Editing a helical minibinder against a Bacteroidota DUF4625 protein

A tryptophan on a β-strand marks one end of the site on the target, a DUF4625 domain-containing protein from Bacteroidota. From there the surface runs across neighbouring strands to a cluster of histidines and a proline-bearing loop. The binder is a 71-residue miniprotein that lays its first helix along this stretch. No experiment stands behind what follows: the structures and the binding outcomes are all predictions.

Target sequence: MNTRTLMFGLLLSLGFLAACQKETEEIDTTYPEIDLSAVNAFPKQCGIVKRGEKFSFRASFSDNVELGSASIDIHHNFDHHTHSTEVNDCSMEAVKKPVNPFLLIKAFPIAAGQKTYTINEELVVPADADPGDYHFMIRLTDKAGWQTIRGISIKVQ

Starting binder: MSEKLRKAIMRNIELSLEYLGEMAFIADYLIEKLEEEGSEEAAEKLEQVSDAKDKIDEAMQELEEQLEALQ

Structure prediction before any mutation:
């Protein structure tokens, strides 16, 4: 299966190139945008959330044609890994092993036909979660399937 | 394929690899915790998460190959 699978994958890639002539004039390649610049936006780099307290996920999304969907992924970064979509200016705490880390994966449907959407979602970190360094990842897709990901370093206290 | 389209596709694949890598990391964490629990219910969930992890790894390998071919 390996050699035929690899050749099939390569042929699909080449066929995709050949089909491009048919679609080049109609293909929108503009990425959707995630805007975290508002004063009350969250997450922000080095932003702090407190265990047992509510906080709000606030961001604005836009696309030149039509938005698709959005999701977030909040997970620990106690081992100090990095993502290619992240700018990390936070001082990190010492490396540690998780004991009861917070993990949240949540999708946010966006109604069809929207070019802009503002998310304002109340979230909470459980009181018994591990404190420390976390990644707050935001993934946004448009209707065409182009995507943008923002990775923000936050602190759970 | 135009240079603009090629770059857009490559960027989209790179972002998908980032997302899948994160899901693989989370899956590995869940596998570790389910193995530590050791209950019968955990064993069923472990099989499901392990199957999902295998599919993630396979998809990442294929996307990496496609990304290289587009360069």
């Amino acid at each position: 299966m390996n050699t035929r699978t690899l050749m099939f994958g390569l042929l699909l890639s080449l066929g995709f190139l050949a089909a491009c002539q048919k679609e080049t004039e109609e293909i929108d390649t503009t990425y959707p945008e995630i805007d975290l610049s508002a004063v009350n936006a969250f997450p922000k780099q080095c932003g702090i959330v407190k265990r047992g307290e509510k906080f709000s996920f606030r961001a604005s999304f836009s696309d030149n044609v039509e938005l698709g969907s959005a999701s977030i992924d909040i997970h620990h970064n106690f081992d100090h890994h990095t993502h290619s979509t992240e700018v990390n200016d936070c001082s990190m705490e010492a490396v540690k092993k998780p004991v009861n880390p917070f993990l949240l994966i949540k999708a946010f449907p966006i109604a069809a036909g929207q070019k802009t959407y503002t998310i304002n979602e109340e979230l909470v970190v459980p009181a018994d979660a591990d404190p420390g360094d976390y990644h707050f990842m935001i993934r946004l897709t448009d209707k065409a399937g182009w995507q943008t990901i923002r990775g923000i370093s936050i602190k759970v206290q | 394929m135009s240079e603009k389209l090629r770059k857009a596709i490559m960027r989209n694949i790179e972002l998908s690899l980032e997302y899948l890598g994160e899901m693989a990391f989370i899956a590995d964490y869940l596998i570790e915790k389910l193995e530590e629990e050791g209950s019968e219910e955990a064993a069923e969930k472990l099989e499901q998460v392990s199957d999902a992890k295998d599919k993630i790894d396979e998809a990442m390998q294929e996307l990496e190959e496609q990304l290289e071919a587009l360069q």

At the start, binder L5, A8, I9 and N12 gather around the tryptophan, target W146. Further along helix 1, binder E18 and E22 meet the histidines, and binder Y29 reaches target P98 and P101. Each step edits the best design so far, called the parent, and is compared with it.

Step 1. Predicted binding strength for the E65R variant is level with the parent. Position 65 lies on binder helix 2, and neither glutamate nor arginine keeps up a contact with the target, which probably explains why reversing the charge matters so little. Binder I26 picks up a contact with target I105, but the parent stays.

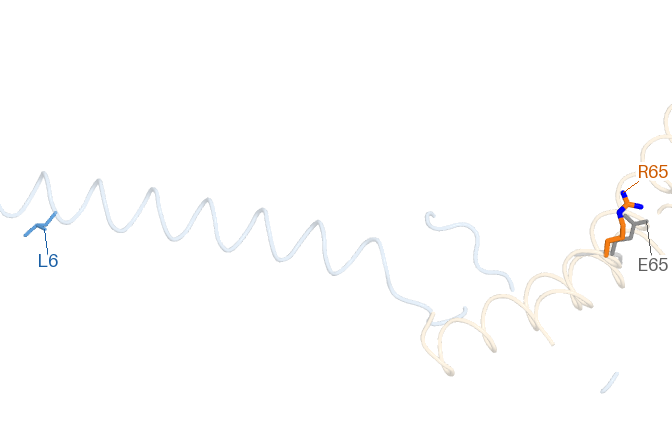
E65R near target L6, with the old side chain in gray, the new one in orange and target residues in blue. In every panel, a dashed line is a polar contact in that particular model; the description keeps to bonds found in a majority of the models.

Step 2. The binder is changed by L15S+F25G, and the prediction is a large impairment. In the parent, L15 rests against target Q147 and I149, and F25 against target H81. The variant cannot be placed on the target reliably, so there are no new contacts to read. Both edits strip away nonpolar surface, and glycine also tends to weaken a helix, but their effects cannot be separated. Neither is kept.

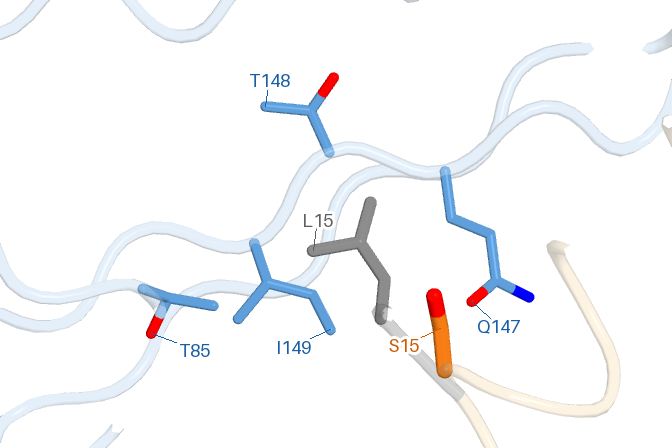
L15S with target T85, Q147, T148 and I149.

Step 3. The L5K variant is likely to bind about as well as the parent. Leucine, near the start of helix 1, touches target I27 and W146, whereas lysine reaches only I27. The binder shifts, and its F25 leaves target H81. The contact between position 5 and the tryptophan appears dispensable, perhaps because other binder residues also cover that ring. The parent stays.

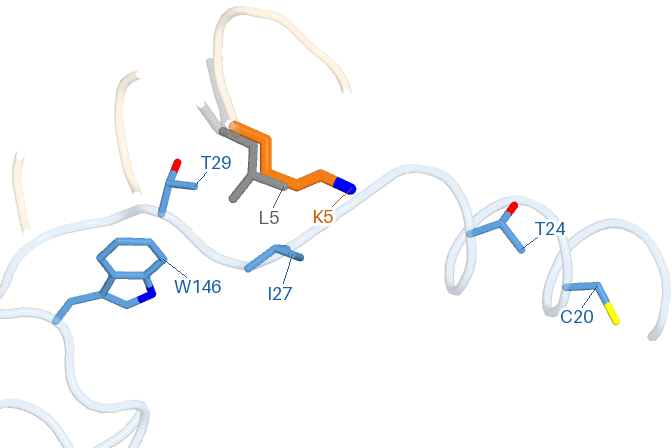
L5K with target I27, T29 and W146.

Step 4. With Y19W+F25Y, the model predicts tighter binding. In the middle of helix 1, Y19 touches only target R139, while W19 spreads across target S71, I72, D73, M137, R139 and I149. The broad indole ring plausibly suits this patch of strands. At binder position 25, the phenylalanine contact with target H81 gives way to a tyrosine that just grazes H76, and binder I26 gains target I105. The visible change is greater at 19, but the edits arrive together and neither can take the credit alone. Both go into the new parent.

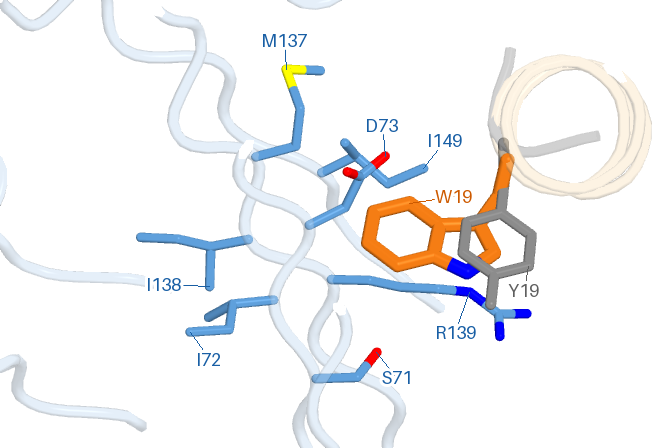
Y19W with target S71, I72, D73, M137, R139 and I149.

Step 5. The modelled interaction between the target and the L15V variant benefits. Valine touches the same target residues as leucine, Q147 and I149, so the differences lie around it. Binder N12 gains target Y31 while losing a hydrogen bond to Q147, binder E18 reaches target I149, and binder E22 bonds to target H81. A shorter side chain may let the helix settle more comfortably against the strand. L15V is carried forward.

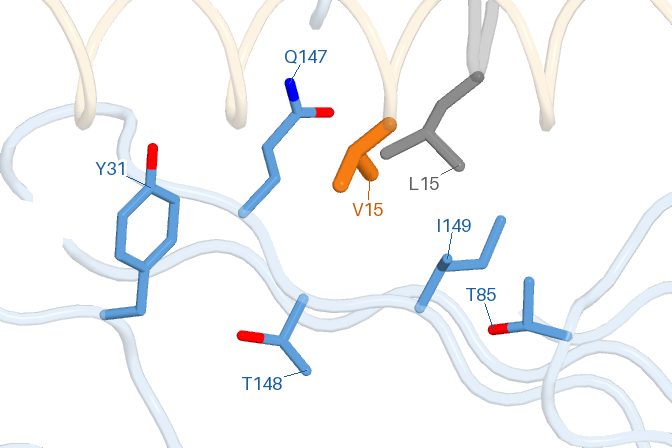
L15V with target Y31, Q147 and I149.

Step 6. For M1T+Y25H, computed affinity declines from the parent. Binder position 1 has no lasting contact as either residue. In the current parent, Y25 lies against target H75, H76, D79 and H81 and hydrogen-bonds to D79. Histidine retains only H81. Binder E22 also loses its bond to H81, although binder E18 gains one to target S84. The shorter reach at 25 is the likelier cause, though M1T is not tested separately. Both edits are dropped.

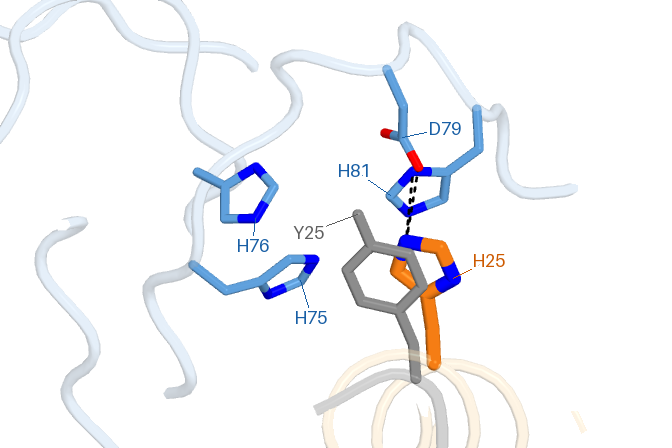
Y25H with target H75, H76, D79 and H81.

Step 7. Predicted binding strength for the E22A variant is far higher than for the parent. The glutamate looks well occupied, bonding to target H75 and H81 and leaning on H75, H83 and M137. In the starting model, however, it also sits close to the like charge of target D73. Alanine gives up the old contacts and lies directly against D73, so relief of crowding and charge repulsion may outweigh the lost hydrogen bonds. Binder E18 adds bonds to the side chain and backbone of target S84, binder Y29 gains target H76, and binder M23 leaves target I105. E22A joins the parent.

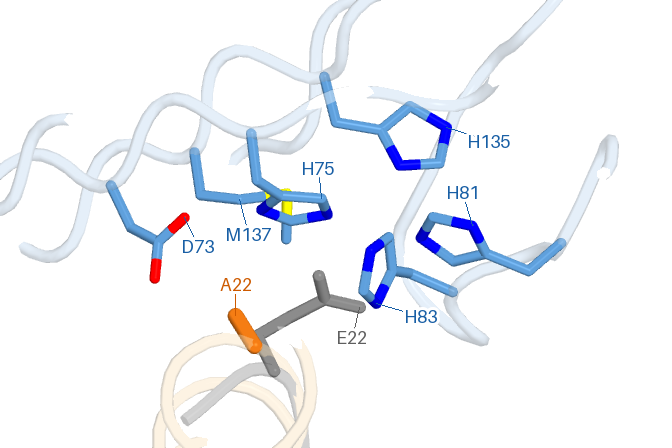
E22A with target D73, H75, H81, H83 and M137.

Step 8. The binder is changed by L5H, with no net effect on predicted binding. Histidine keeps target W146 and trades I27 for T29, while binder K33 gains a hydrogen bond to the backbone of target V99. Together with step 3, this suggests that the edge of the site accepts quite different side chains. The parent keeps L5.

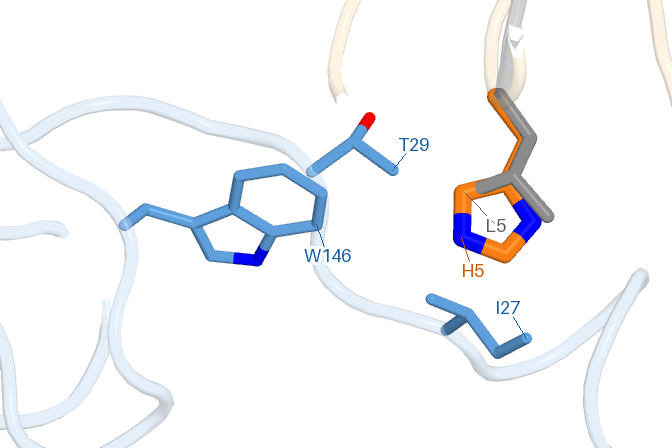
L5H with target I27, T29 and W146.

Step 9. The Y29F variant is expected to bind about as well as the parent. At the far end of the interface, Y29 nestles among target H76, P98, P101 and L103, and hydrogen-bonds to the backbone of V99. Phenylalanine loses the bond but keeps the rest. Aromatic rings sit well against prolines, and here the hydroxyl seems to add little. The parent is unchanged.

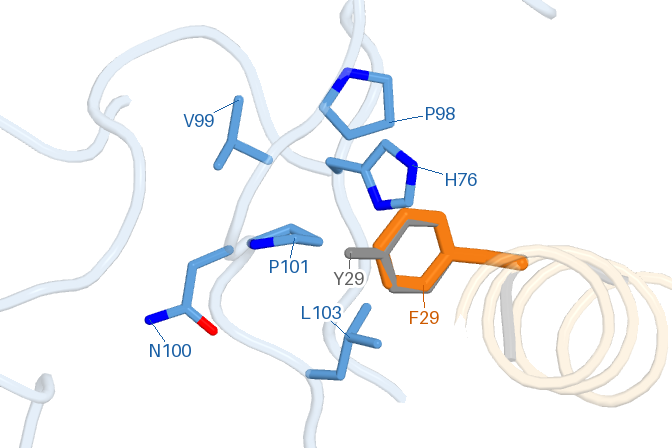
Y29F with target H76, P98, V99, P101 and L103.

Step 10. If we introduce E18R, the prediction is much looser binding. E18 accepts hydrogen bonds from target H83 and from both the side chain and backbone of S84, and also touches I149. Arginine keeps only I149. It is longer, oppositely charged and a hydrogen-bond donor, so it probably cannot stand in for a carboxylate at this loop. Further along, binder Y29 loses target H76, L103 and its bond to V99. The edit is dropped.

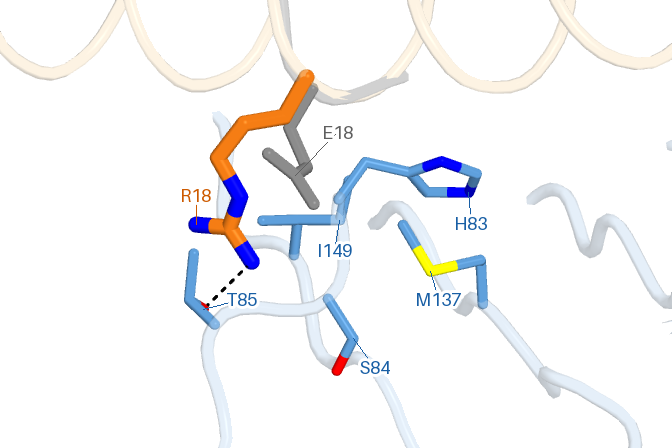
E18R with target H83, S84 and I149.

Step 11. The modelled interaction between the target and the V15N variant is essentially unaffected. Asparagine keeps valine's contacts with target Q147 and I149 and adds a hydrogen bond to the Q147 backbone. Meanwhile, binder R11 loses its own bond to that backbone, and binder N12 loses some contact with Q147. The gain and losses may cancel, and a compact neutral side chain apparently need not be hydrophobic here. V15 stays.

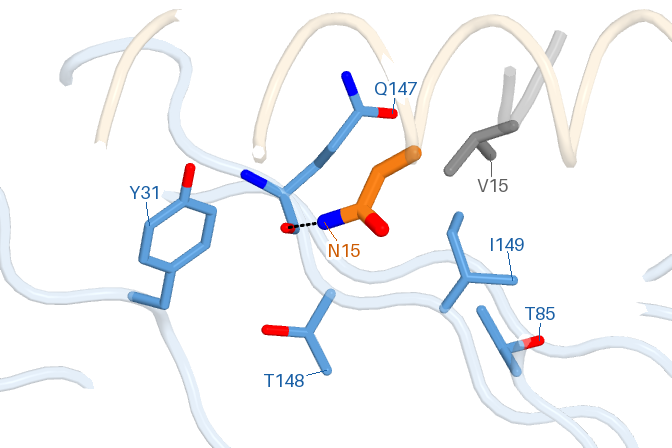
V15N with target Y31, Q147 and I149.

Step 12. For Y29N, computed affinity falls far below the parent. Asparagine hydrogen-bonds to target H76 but gives up the tyrosine's contacts with P98, V99, P101 and L103. Binder E18 also loses its bond to target H83. Since phenylalanine is tolerated at this position, the missing ring is the likely cause, and a new polar bond does not replace it. Y29 stays.

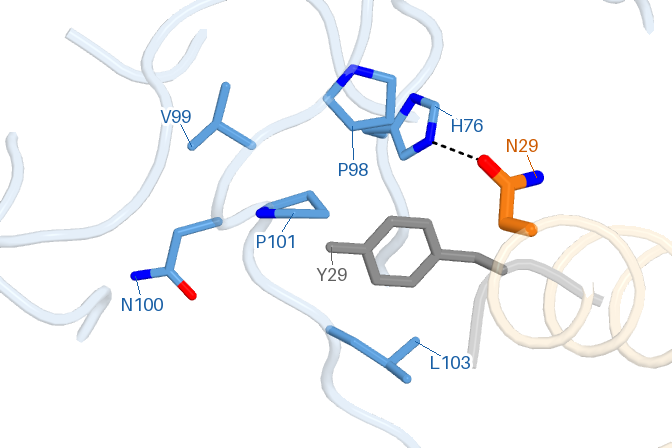
Y29N with target H76, P98, P101 and L103.

Step 13. Predicted binding strength for the N12H variant is far lower than for the parent. N12 fits among target Y31, W146 and Q147, and its side chain hydrogen-bonds to the backbone of G145 and Q147 as well as to the Q147 side chain. Histidine still touches W146 and Q147, but the only bond left comes from its own backbone. A small amide can donate and accept along a strand edge in a geometry that the ring seemingly cannot match. The edit is dropped.

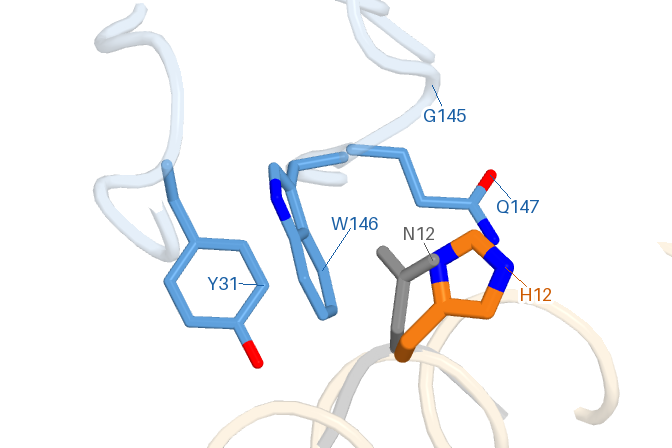
N12H with target Y31, G145, W146 and Q147.

Step 14. The binder is changed by N12I+W19S, and a severe impairment of binding is predicted. No dependable arrangement of the complex emerges. Isoleucine cannot make the asparagine's side-chain bonds to target G145 and Q147, and serine is too small to cover the tryptophan's patch around target M137 and R139. Either loss could matter, and this pair does not tell them apart. Neither edit is kept.

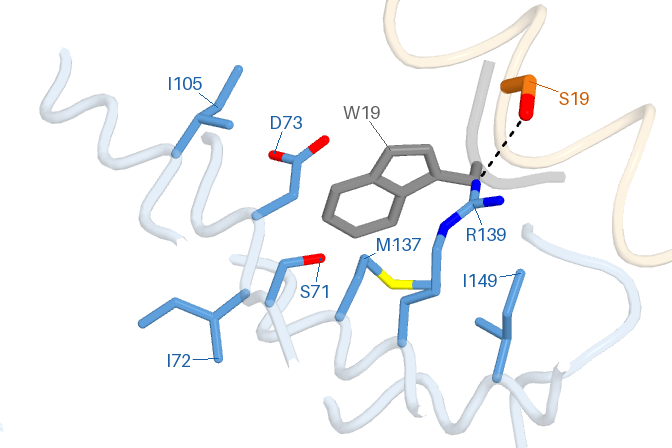
W19S with target S71, I72, D73, M137, R139 and I149.

Step 15. The N12M variant is likely to bind far less avidly than the parent. Again the model finds no trustworthy placement, this time after a single edit. Methionine offers nonpolar surface beside target W146 but no amide to pair with the backbone of G145 and Q147. All the replacements at 12 thus point to a need for asparagine's size and bonding pattern, and N12 stays.

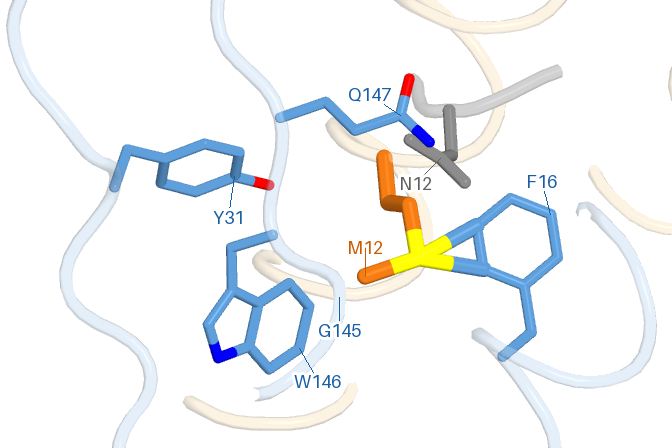
N12M with target Y31, G145, W146 and Q147.

Step 16. With W19Y, predicted binding holds steady. The restored tyrosine covers most of the tryptophan's patch, missing target M137 but adding hydrogen bonds to S71 and the backbone of I72. The backbone of binder M23 also bonds to target D73. Tyrosine reaches much more here than in the starting design, so its fit seems to depend on the surrounding edits. This also cautions against crediting step 4 to tryptophan alone. The parent keeps W19.

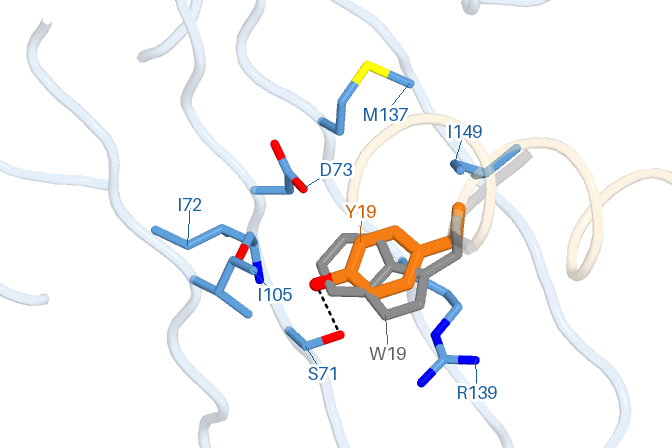
W19Y with target S71, I72, D73, M137, R139 and I149.

Step 17. The modelled interaction between the target and the Y25N variant suffers greatly. Asparagine holds none of the tyrosine's contacts with target H75, H76, D79 and H81. One turn along, binder Y29 loses target H76, L103 and its bond to V99, and binder M23 regaining target I105 does not compensate. As with histidine in step 6, the side chain seems too short to span the cluster and reach D79. Y25 stays.

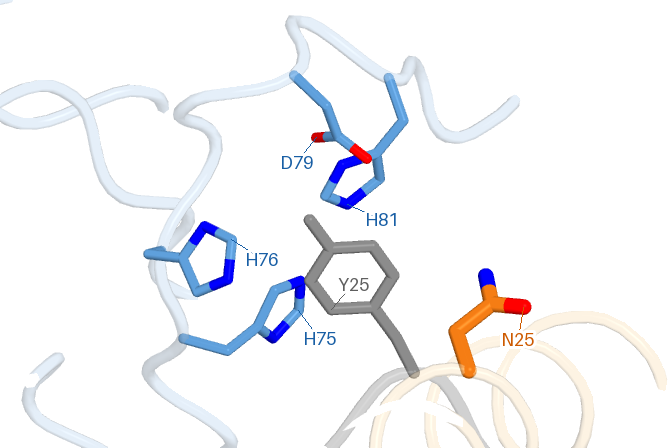
Y25N with target H75, H76, D79 and H81.

Step 18. For R11K+V15D, computed affinity declines from the parent. Lysine preserves the arginine's contact with target Y31 and its bond to the Q147 backbone. Aspartate, like valine, touches target Q147 and I149, while binder E18 loses I149. These small changes do not explain the decline well. Since neutral asparagine is tolerated at 15, partly burying a charge there may be costly, but R11K could also contribute. Both edits are dropped.

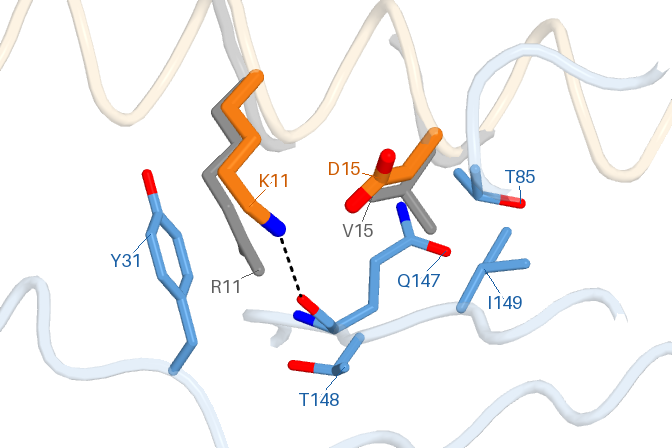
V15D and R11K with target Y31, Q147 and I149.

The best design is the one made in step 7, carrying L15V+Y19W+E22A+F25Y. It is predicted to bind far better than the starting design, and its interface is modelled with confidence.

Final binder: MSEKLRKAIMRNIEVSLEWLGAMAYIADYLIEKLEEEGSEEAAEKLEQVSDAKDKIDEAMQELEEQLEALQ

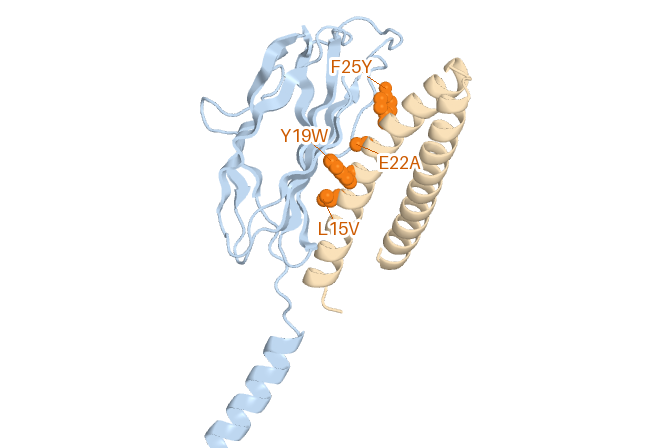
The whole final complex, with the target in pale blue, the binder in pale orange and the side chains that differ from the start as orange spheres.

For this target, the predictions favor a helix anchored by polar side chains in its first half and aromatic rings in its second. Binder position 12 calls for asparagine, bonded to the strand at target G145 and Q147, and position 18 for glutamate, facing target H83 and S84. Position 19 suits tryptophan or, in the final setting, tyrosine over the patch around target M137 and R139. Position 25 favors tyrosine, spanning the target's histidines to D79, and position 29 takes tyrosine or phenylalanine against target P98, P101 and L103.

Between these anchors, the models prefer compact, uncharged side chains: valine or asparagine at binder position 15, and alanine at 22 beside target D73. Positions 5 and 65 tolerate the changes tried. The predictions argue against replacing N12, reversing the charge at 18, shrinking the rings at 25 or 29, and keeping glutamate at 22 for the sake of its hydrogen bonds. Serine at 15 or 19 and aspartate at 15 are also suspect, though each appears only alongside another edit.